Student: A phenylalanine sits in a loop of our target, enterobactin synthase component D from a Deltaproteobacteria bacterium, and a nanobody is modelled against the surface around it.

The target sequence is: MAGLGLKKEIKGVGIDLESFSRSVDFKIRRHVCVDSELEWLESLPTKQANRALRIIFSAKESIFKCIYPGTKTYLTFKDAAVSVNETEKNFKFIIFKSFPGIIQQGFPHGGRYSEMDKMLLTSVYI

The starting nanobody is: DVQLQESGGGLVQAGGSLRLSCAASGSTIKFYDRGWWRQAPGKEREFVARIDSSGSTDLADSVKGRFTISIDSAENTLALQMNRLKPEDTAVYYCFALSSRFYWGQGTQVTVSS

The two are predicted to dock like this:
């Protein structure tokens, strides 16, 4: 009887594809971003801040897609915080809710992003 | 360069109390959220408590009524007061903090003997 009580765990993966060609109204940052993200956007010149907001938005979409199958819960944008590393083209994230066996609040997880042909692709795994 | 350092762990009898502290070294930095998680050997990490910049707190059901999370405003340090400790509270406790980046500590061992 091999199967035993131990199984390989499939946590989650999420992806999101966004167009850089379409403008995003910068006012949406107040609905998308938590305070740490707003602080970062305020430290950037206008063009870079708009681009950063798109990365945050897409990252959060990937996070939601990653955790929804296991949690069956729709999170709001304010339920996650993202910290972008533009040099490495990756990000870290935490969520502010816990789902035992899936994801715990306050614990950092990783994601990556890439840009090609005016498209932004984000991906996360847990 | 901010580093978080936990202190106050140790060995305590069941029913006893411990107070953990988490200090941030480096320049003055604003934190938006701070908290604790724990991990016992062979178990998944477990959220313990969180406090945001407004002072609002969230605690895991397993510790409600026994643990209190707070900020010592004089020293701007995060604290976790743990009362009526049980053997099930035995774990390494880690603080975490959110600023422009995510920070987490090295952990401090709490061992509760029966």
């Amino acid at each position: 009887m091999a199967g035993l009580g131990l199984k390989k765990e499939i946590k989650g993966v999420g992806i999101d594809l966004e167009s850089f060609s379409r403008s995003v109204d910068f006012k949406i940052r107040r609905h998308v971003c938590v305070d740490s993200e707003l602080e970062w956007l305020e430290s950037l010149p206008t063009k870079q801040a708009n681009r950063a907001l798109r990365i945050i938005f897409s990252a959060k979409e990937s996070i939601f897609k990653c955790i929804y199958p296991g949690t069956k819960t729709y999170l709001t944008f304010k339920d996650a915080a993202v910290s972008v590393n533009e040099t490495e083209k990756n990000f870290k994230f935490i969520i502010f809710k816990s789902f035992p066996g899936i994801i715990q609040q306050g614990f950092p997880h990783g994601g990556r992003y890439s840009e090609m042909d005016k498209m932004l692709l984000t991906s996360v795994y847990i | 360069d901010v580093q978080l350092q936990e202190s106050g762990g140790g060995l305590v009898q069941a029913g006893g109390s411990l107070r953990l502290s988490c200090a941030a070294s480096g320049s003055t930095i604003k934190f938006y959220d701070r908290g604790w998680w724990r991990q016992a050997p062979g178990k998944e990490r477990e959220f313990v408590a969180r406090i945001d910049s407004s002072g609002s707190t969230d605690l895991a059901d397993s510790v409600k009524g026994r643990f209190t999370i707070s900020i010592d405003s004089a020293e701007n340090t995060l604290a976790l007061q743990m009362n009526r400790l049980k053997p099930e509270d035995t774990a390494v406790y880690y603080c975490f903090a959110l600023s422009s980046r995510f920070y987490w500590g090295q952990g401090t061992q709490v061992t509760v003997s029966s």

How should I read the variants?

Tutor: All structures and outcomes here are computed predictions, untested by experiment. Numbering runs sequentially along each chain, without an antibody scheme. Mutations are always in the binder, and each variant is built on and compared with the best design so far. Both chains have an F96, so I distinguish them.

Student: In CDR3, L98 rests against the target's S36, A81 and F96. What does L98F do?

Tutor: It scores far below the starting design, with no reliable binding geometry. The rigid ring is probably too bulky for this space, so leucine stays.

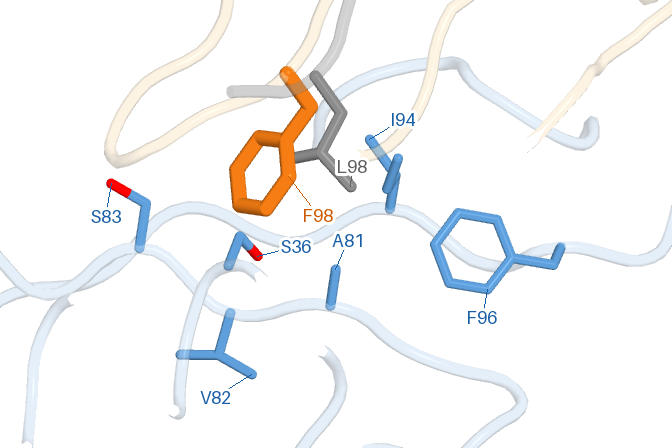
L98F, with the old side chain gray, the new one orange and target residues, including S36, A81 and F96, blue. Throughout, dashed lines are the polar contacts of just the one model drawn; the description keeps to bonds found in a majority of the models.

Student: F102, also in CDR3, lies across the target's strand residues A81, V82, S83, K92, F93 and I94. How about F102H?

Tutor: It ranks far lower, and its placement is uncertain. Histidine is smaller and more polar, which likely suits this largely nonpolar patch poorly.

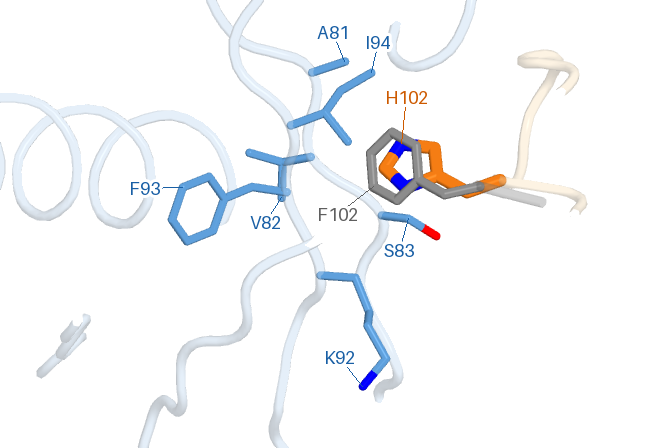
F102H beside target residues A81 to S83 and K92 to I94.

Student: F96R/F102R changes that same ring along with the binder's F96, which touches target G106. What happens?

Tutor: The pair is predicted to weaken binding greatly, leaving no dependable contacts. Burying positive charges may be costly, though the mutations' effects cannot be separated.

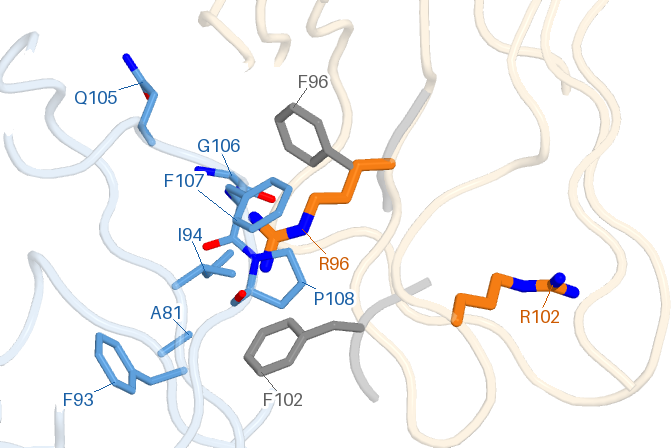
F96R/F102R laid onto the earlier pose, near target I94, G106 and F107.

Student: In CDR2, R50 leans on target F96 and hydrogen-bonds to target Q105. What about R50L?

Tutor: It scores below the start. No clear arrangement emerges, but leucine's side chain cannot make that hydrogen bond, a plausible cost.

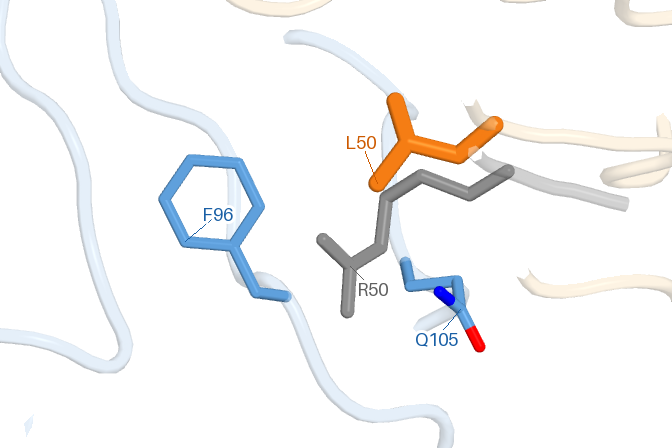
R50L with target F96 and Q105.

Student: In CDR1, Y32 sits against the target's helical D35 and S36 and hydrogen-bonds to its E39, while the binder's D33 touches target F96. How does Y32H/D33A fare?

Tutor: It ranks lower, and the model cannot place it reliably. Histidine may be too short to reach E39, or alanine may offer the target's ring too little contact. Either mutation could be responsible.

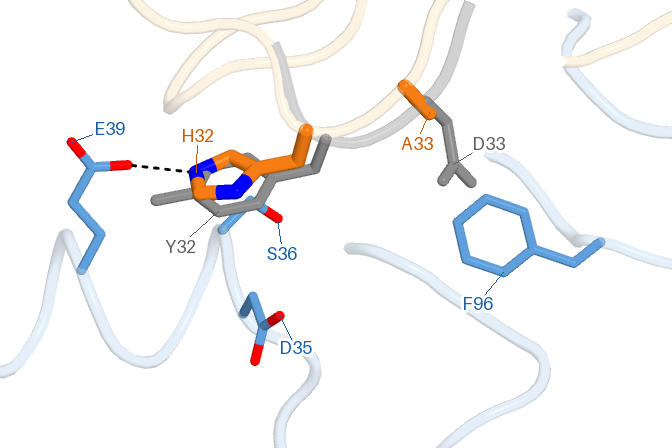
Y32H/D33A near target D35, S36, E39 and F96.

Student: Back at the arginine that meets target F96 and Q105, what does R50K do?

Tutor: It ranks far lower, without a settled pose. Positive charge alone seems insufficient: arginine's flat, hydrogen-bonding tip may serve both neighbors. The contacts don't explain why lysine suffers more than leucine.

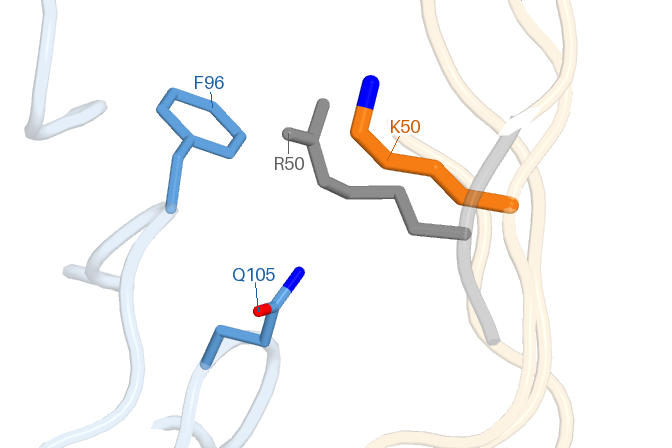
R50K beside target F96 and Q105.

Student: D58 in CDR2 also hydrogen-bonds to target Q105. What about D58T/F102V, which changes it together with the ring on the target's strands?

Tutor: This variant is expected to reduce affinity sharply, and its contacts are uncertain. Valine would cover less of the strands, and threonine may miss Q105, but the blame cannot be divided between them.

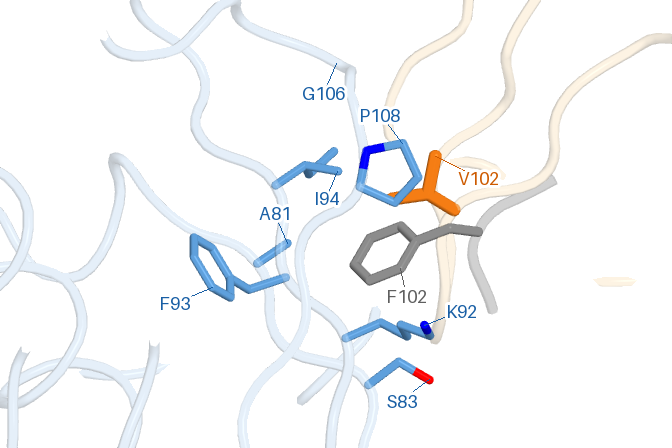
F102V from D58T/F102V, laid onto the earlier pose near target A81, F93 and I94.

Student: What happens with L98V, at the leucine touching target S36, A81 and F96?

Tutor: It scores above the start and becomes the best design so far. V98 only grazes target S36 and I94, while the binder's Y32 gains packing against target E39. A smaller side chain may relieve crowding and let its neighbors settle, which would also fit the result with bulky phenylalanine.

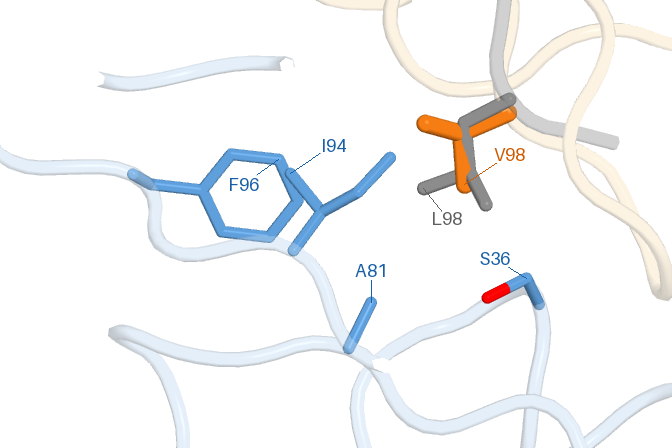
L98V among target S36, A81, I94 and F96.

Student: With V98 carried forward, how does D33G do, where the aspartate rests on target F96?

Tutor: It is predicted to weaken binding substantially, and no trustworthy complex emerges. Glycine removes the side chain and frees the backbone, so lost contact or a looser CDR1 could explain it.

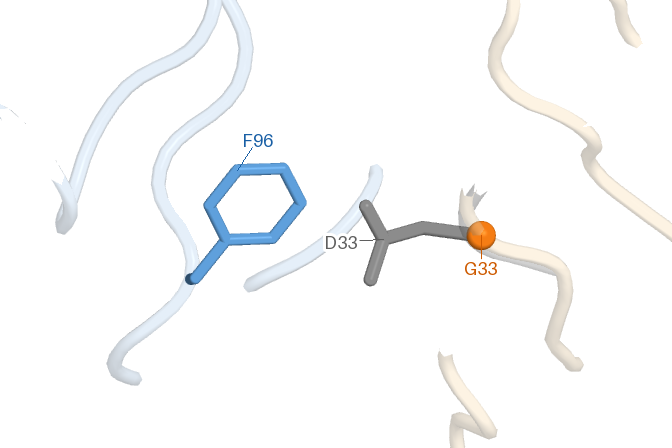
D33G laid onto the earlier pose, beside target F96.

Student: Y32 now lies against target D35, S36 and E39, and the binder's D58 still bonds to target Q105. What about Y32T/D58N?

Tutor: The pair scores far below the best design so far, with its position unresolved. Threonine probably cannot span the helix contacts as a ring does, and asparagine lacks aspartate's charge. Either or both may matter.

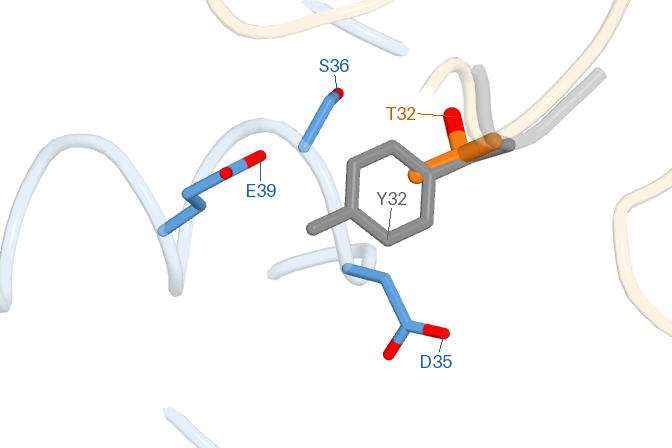
Y32T from Y32T/D58N, with target D35, S36 and E39.

Student: Y32E/F102L replaces the ring on the target's helix and the ring on its strands. Where does that rank?

Tutor: Far lower, with no contacts I can rely on. Glutamate may be repelled by target D35 and E39, while leucine, though nonpolar, lacks phenylalanine's broad, flat face. This variant isolates neither effect.

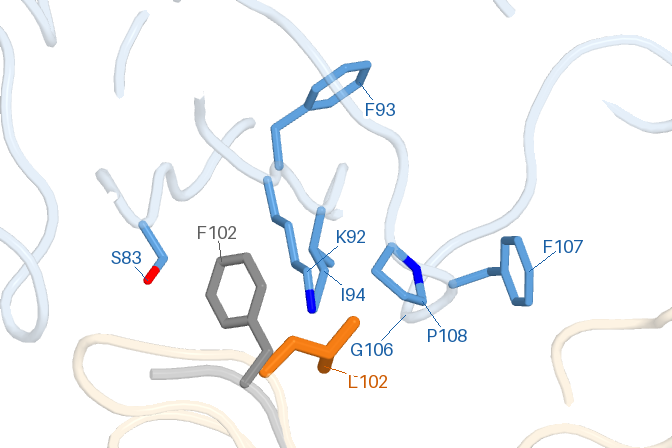
F102L from Y32E/F102L, laid onto the earlier pose near target S83, K92, F93 and I94.

Student: And Y32D alone, where tyrosine meets target D35, S36 and E39?

Tutor: It is expected to reduce affinity greatly. The geometry is uncertain, but trading a large ring for a short acid beside two other acids likely loses packing and adds repulsion.

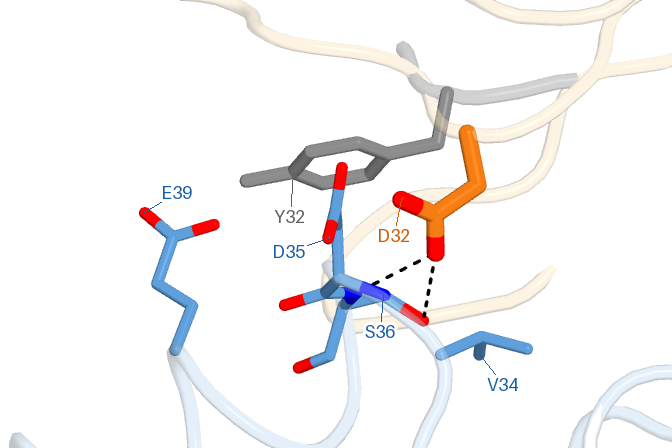
Y32D near target V34, D35, S36 and E39.

Student: F102Y adds a hydroxyl to the ring covering target A81 to S83 and K92 to I94. What follows?

Tutor: It scores far below the best design so far and finds no convincing placement. Being aromatic is apparently not enough. The hydroxyl may lack room, or be buried without a hydrogen-bond partner.

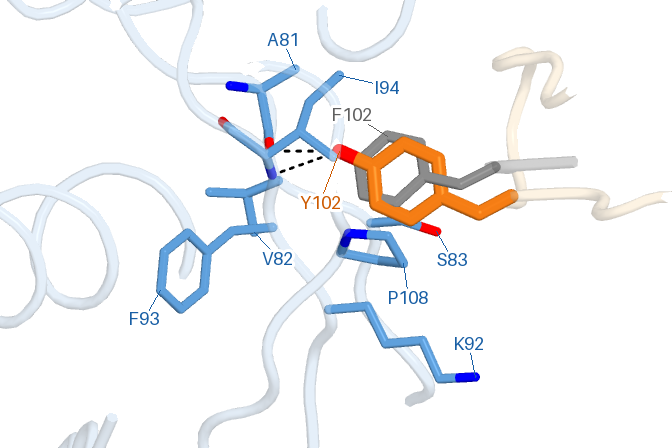
F102Y with target A81 to S83, K92 to I94 and P108.

Student: Y32W/S99A changes the tyrosine on the helix and a CDR3 serine that just brushes target S36 and E39. How does it fare?

Tutor: It is predicted to strengthen binding, and both mutations join V98 in the best design so far. W32 keeps the packing on target D35, S36 and E39 and the hydrogen bond to E39, while A99 lightly touches only S36. Tryptophan offers a broader ring with an NH donor, and alanine may be easier to bury than serine. The contacts change too little to show which helps.

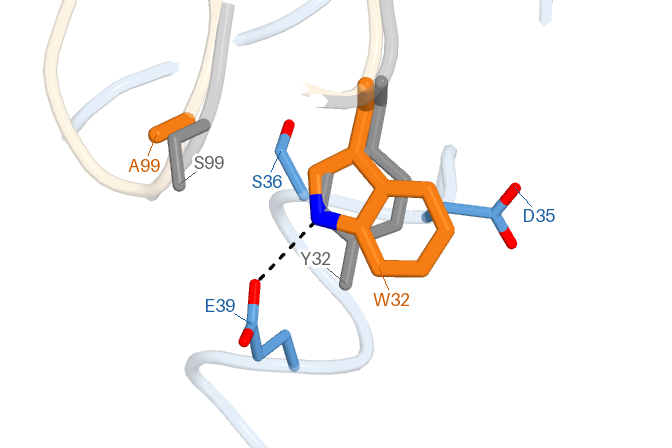
Y32W/S99A beside target D35, S36 and E39.

Student: What about V98T/F102Y, at the valine grazing target S36 and I94 and the phenylalanine on the strands?

Tutor: It ranks far lower, with no well-defined pose. F102Y alone already scores poorly and could account for that, so we learn little about threonine at 98.

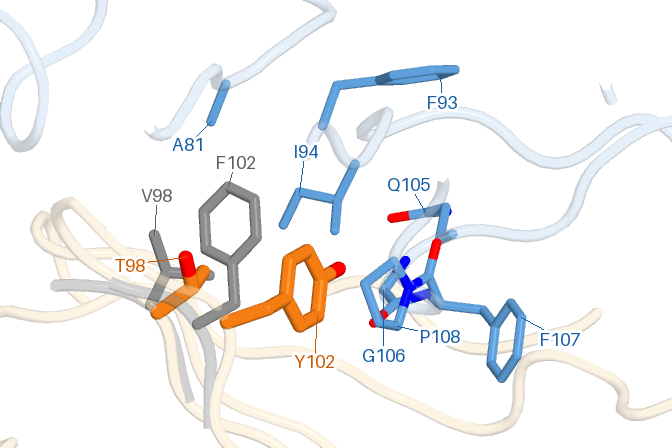
V98T/F102Y laid onto the earlier pose, near target A81, F93, I94 and G106.

Student: How does F102S do on that same stretch of strands?

Tutor: It is predicted to weaken binding severely. Its contacts cannot be assigned, but a small, polar serine would presumably leave most of the patch uncovered.

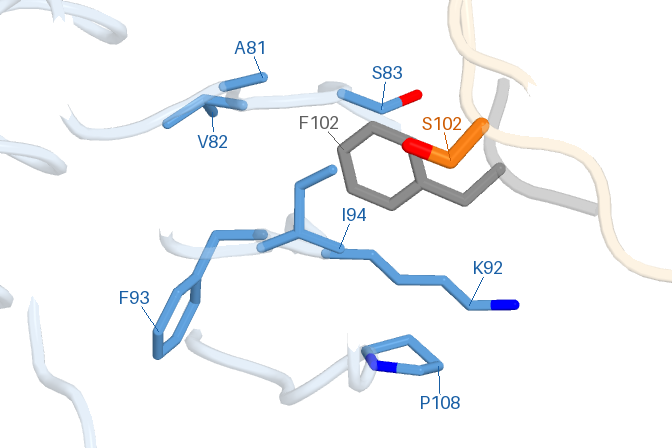
F102S beside target A81 to S83 and K92 to I94.

Student: S100 in CDR3 makes a backbone hydrogen bond to target S83. What does S100V do?

Tutor: It is expected to enhance affinity and is kept. V100 retains the backbone bond and now presses against target E39 and W40, while the binder's W32 loses its packing on E39 but still hydrogen-bonds to it. The added nonpolar contact probably outweighs that loss.

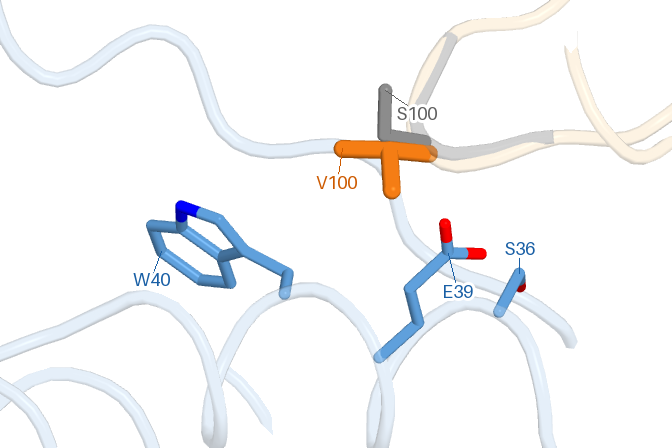
S100V with target S36, E39 and W40.

Student: Which design is best overall?

Tutor: The one carrying Y32W/L98V/S99A/S100V. It ranks far higher than the start, and its interface is predicted with confidence.

Its sequence is: DVQLQESGGGLVQAGGSLRLSCAASGSTIKFWDRGWWRQAPGKEREFVARIDSSGSTDLADSVKGRFTISIDSAENTLALQMNRLKPEDTAVYYCFAVAVRFYWGQGTQVTVSS

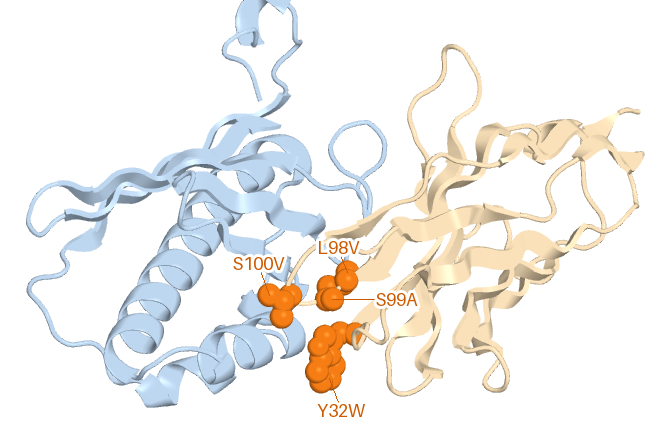
The whole final complex, with the target pale blue, the binder pale orange and the Y32W/L98V/S99A/S100V side chains as orange spheres.

Student: So what does this target want from a binder?

Tutor: On the target's strands, the predictions favor phenylalanine at binder position 102, since every variant replacing it scores far below its parent. Nearby they favor compact nonpolar side chains, with valine at 98 against target I94 and valine at 100 against target E39 and W40. At the acidic helix, they favor a large ring at 32 that can donate a hydrogen bond to target E39, with tryptophan, accompanied by A99, ranking above tyrosine.

Around target F96 and Q105, they favor keeping the binder's D33 and R50, and perhaps D58, which never changes alone. The modelled framework contributes too, though no variant tests it: W37 and R45 meet target F107, F47 meets target Q104 and Q105, W104 meets target P108, and E44 forms a salt bridge with target K11.

The predictions argue against extra bulk at 98, a short or acidic residue at 32, glycine at 33, leucine or lysine at 50, and anything smaller or more polar at 102.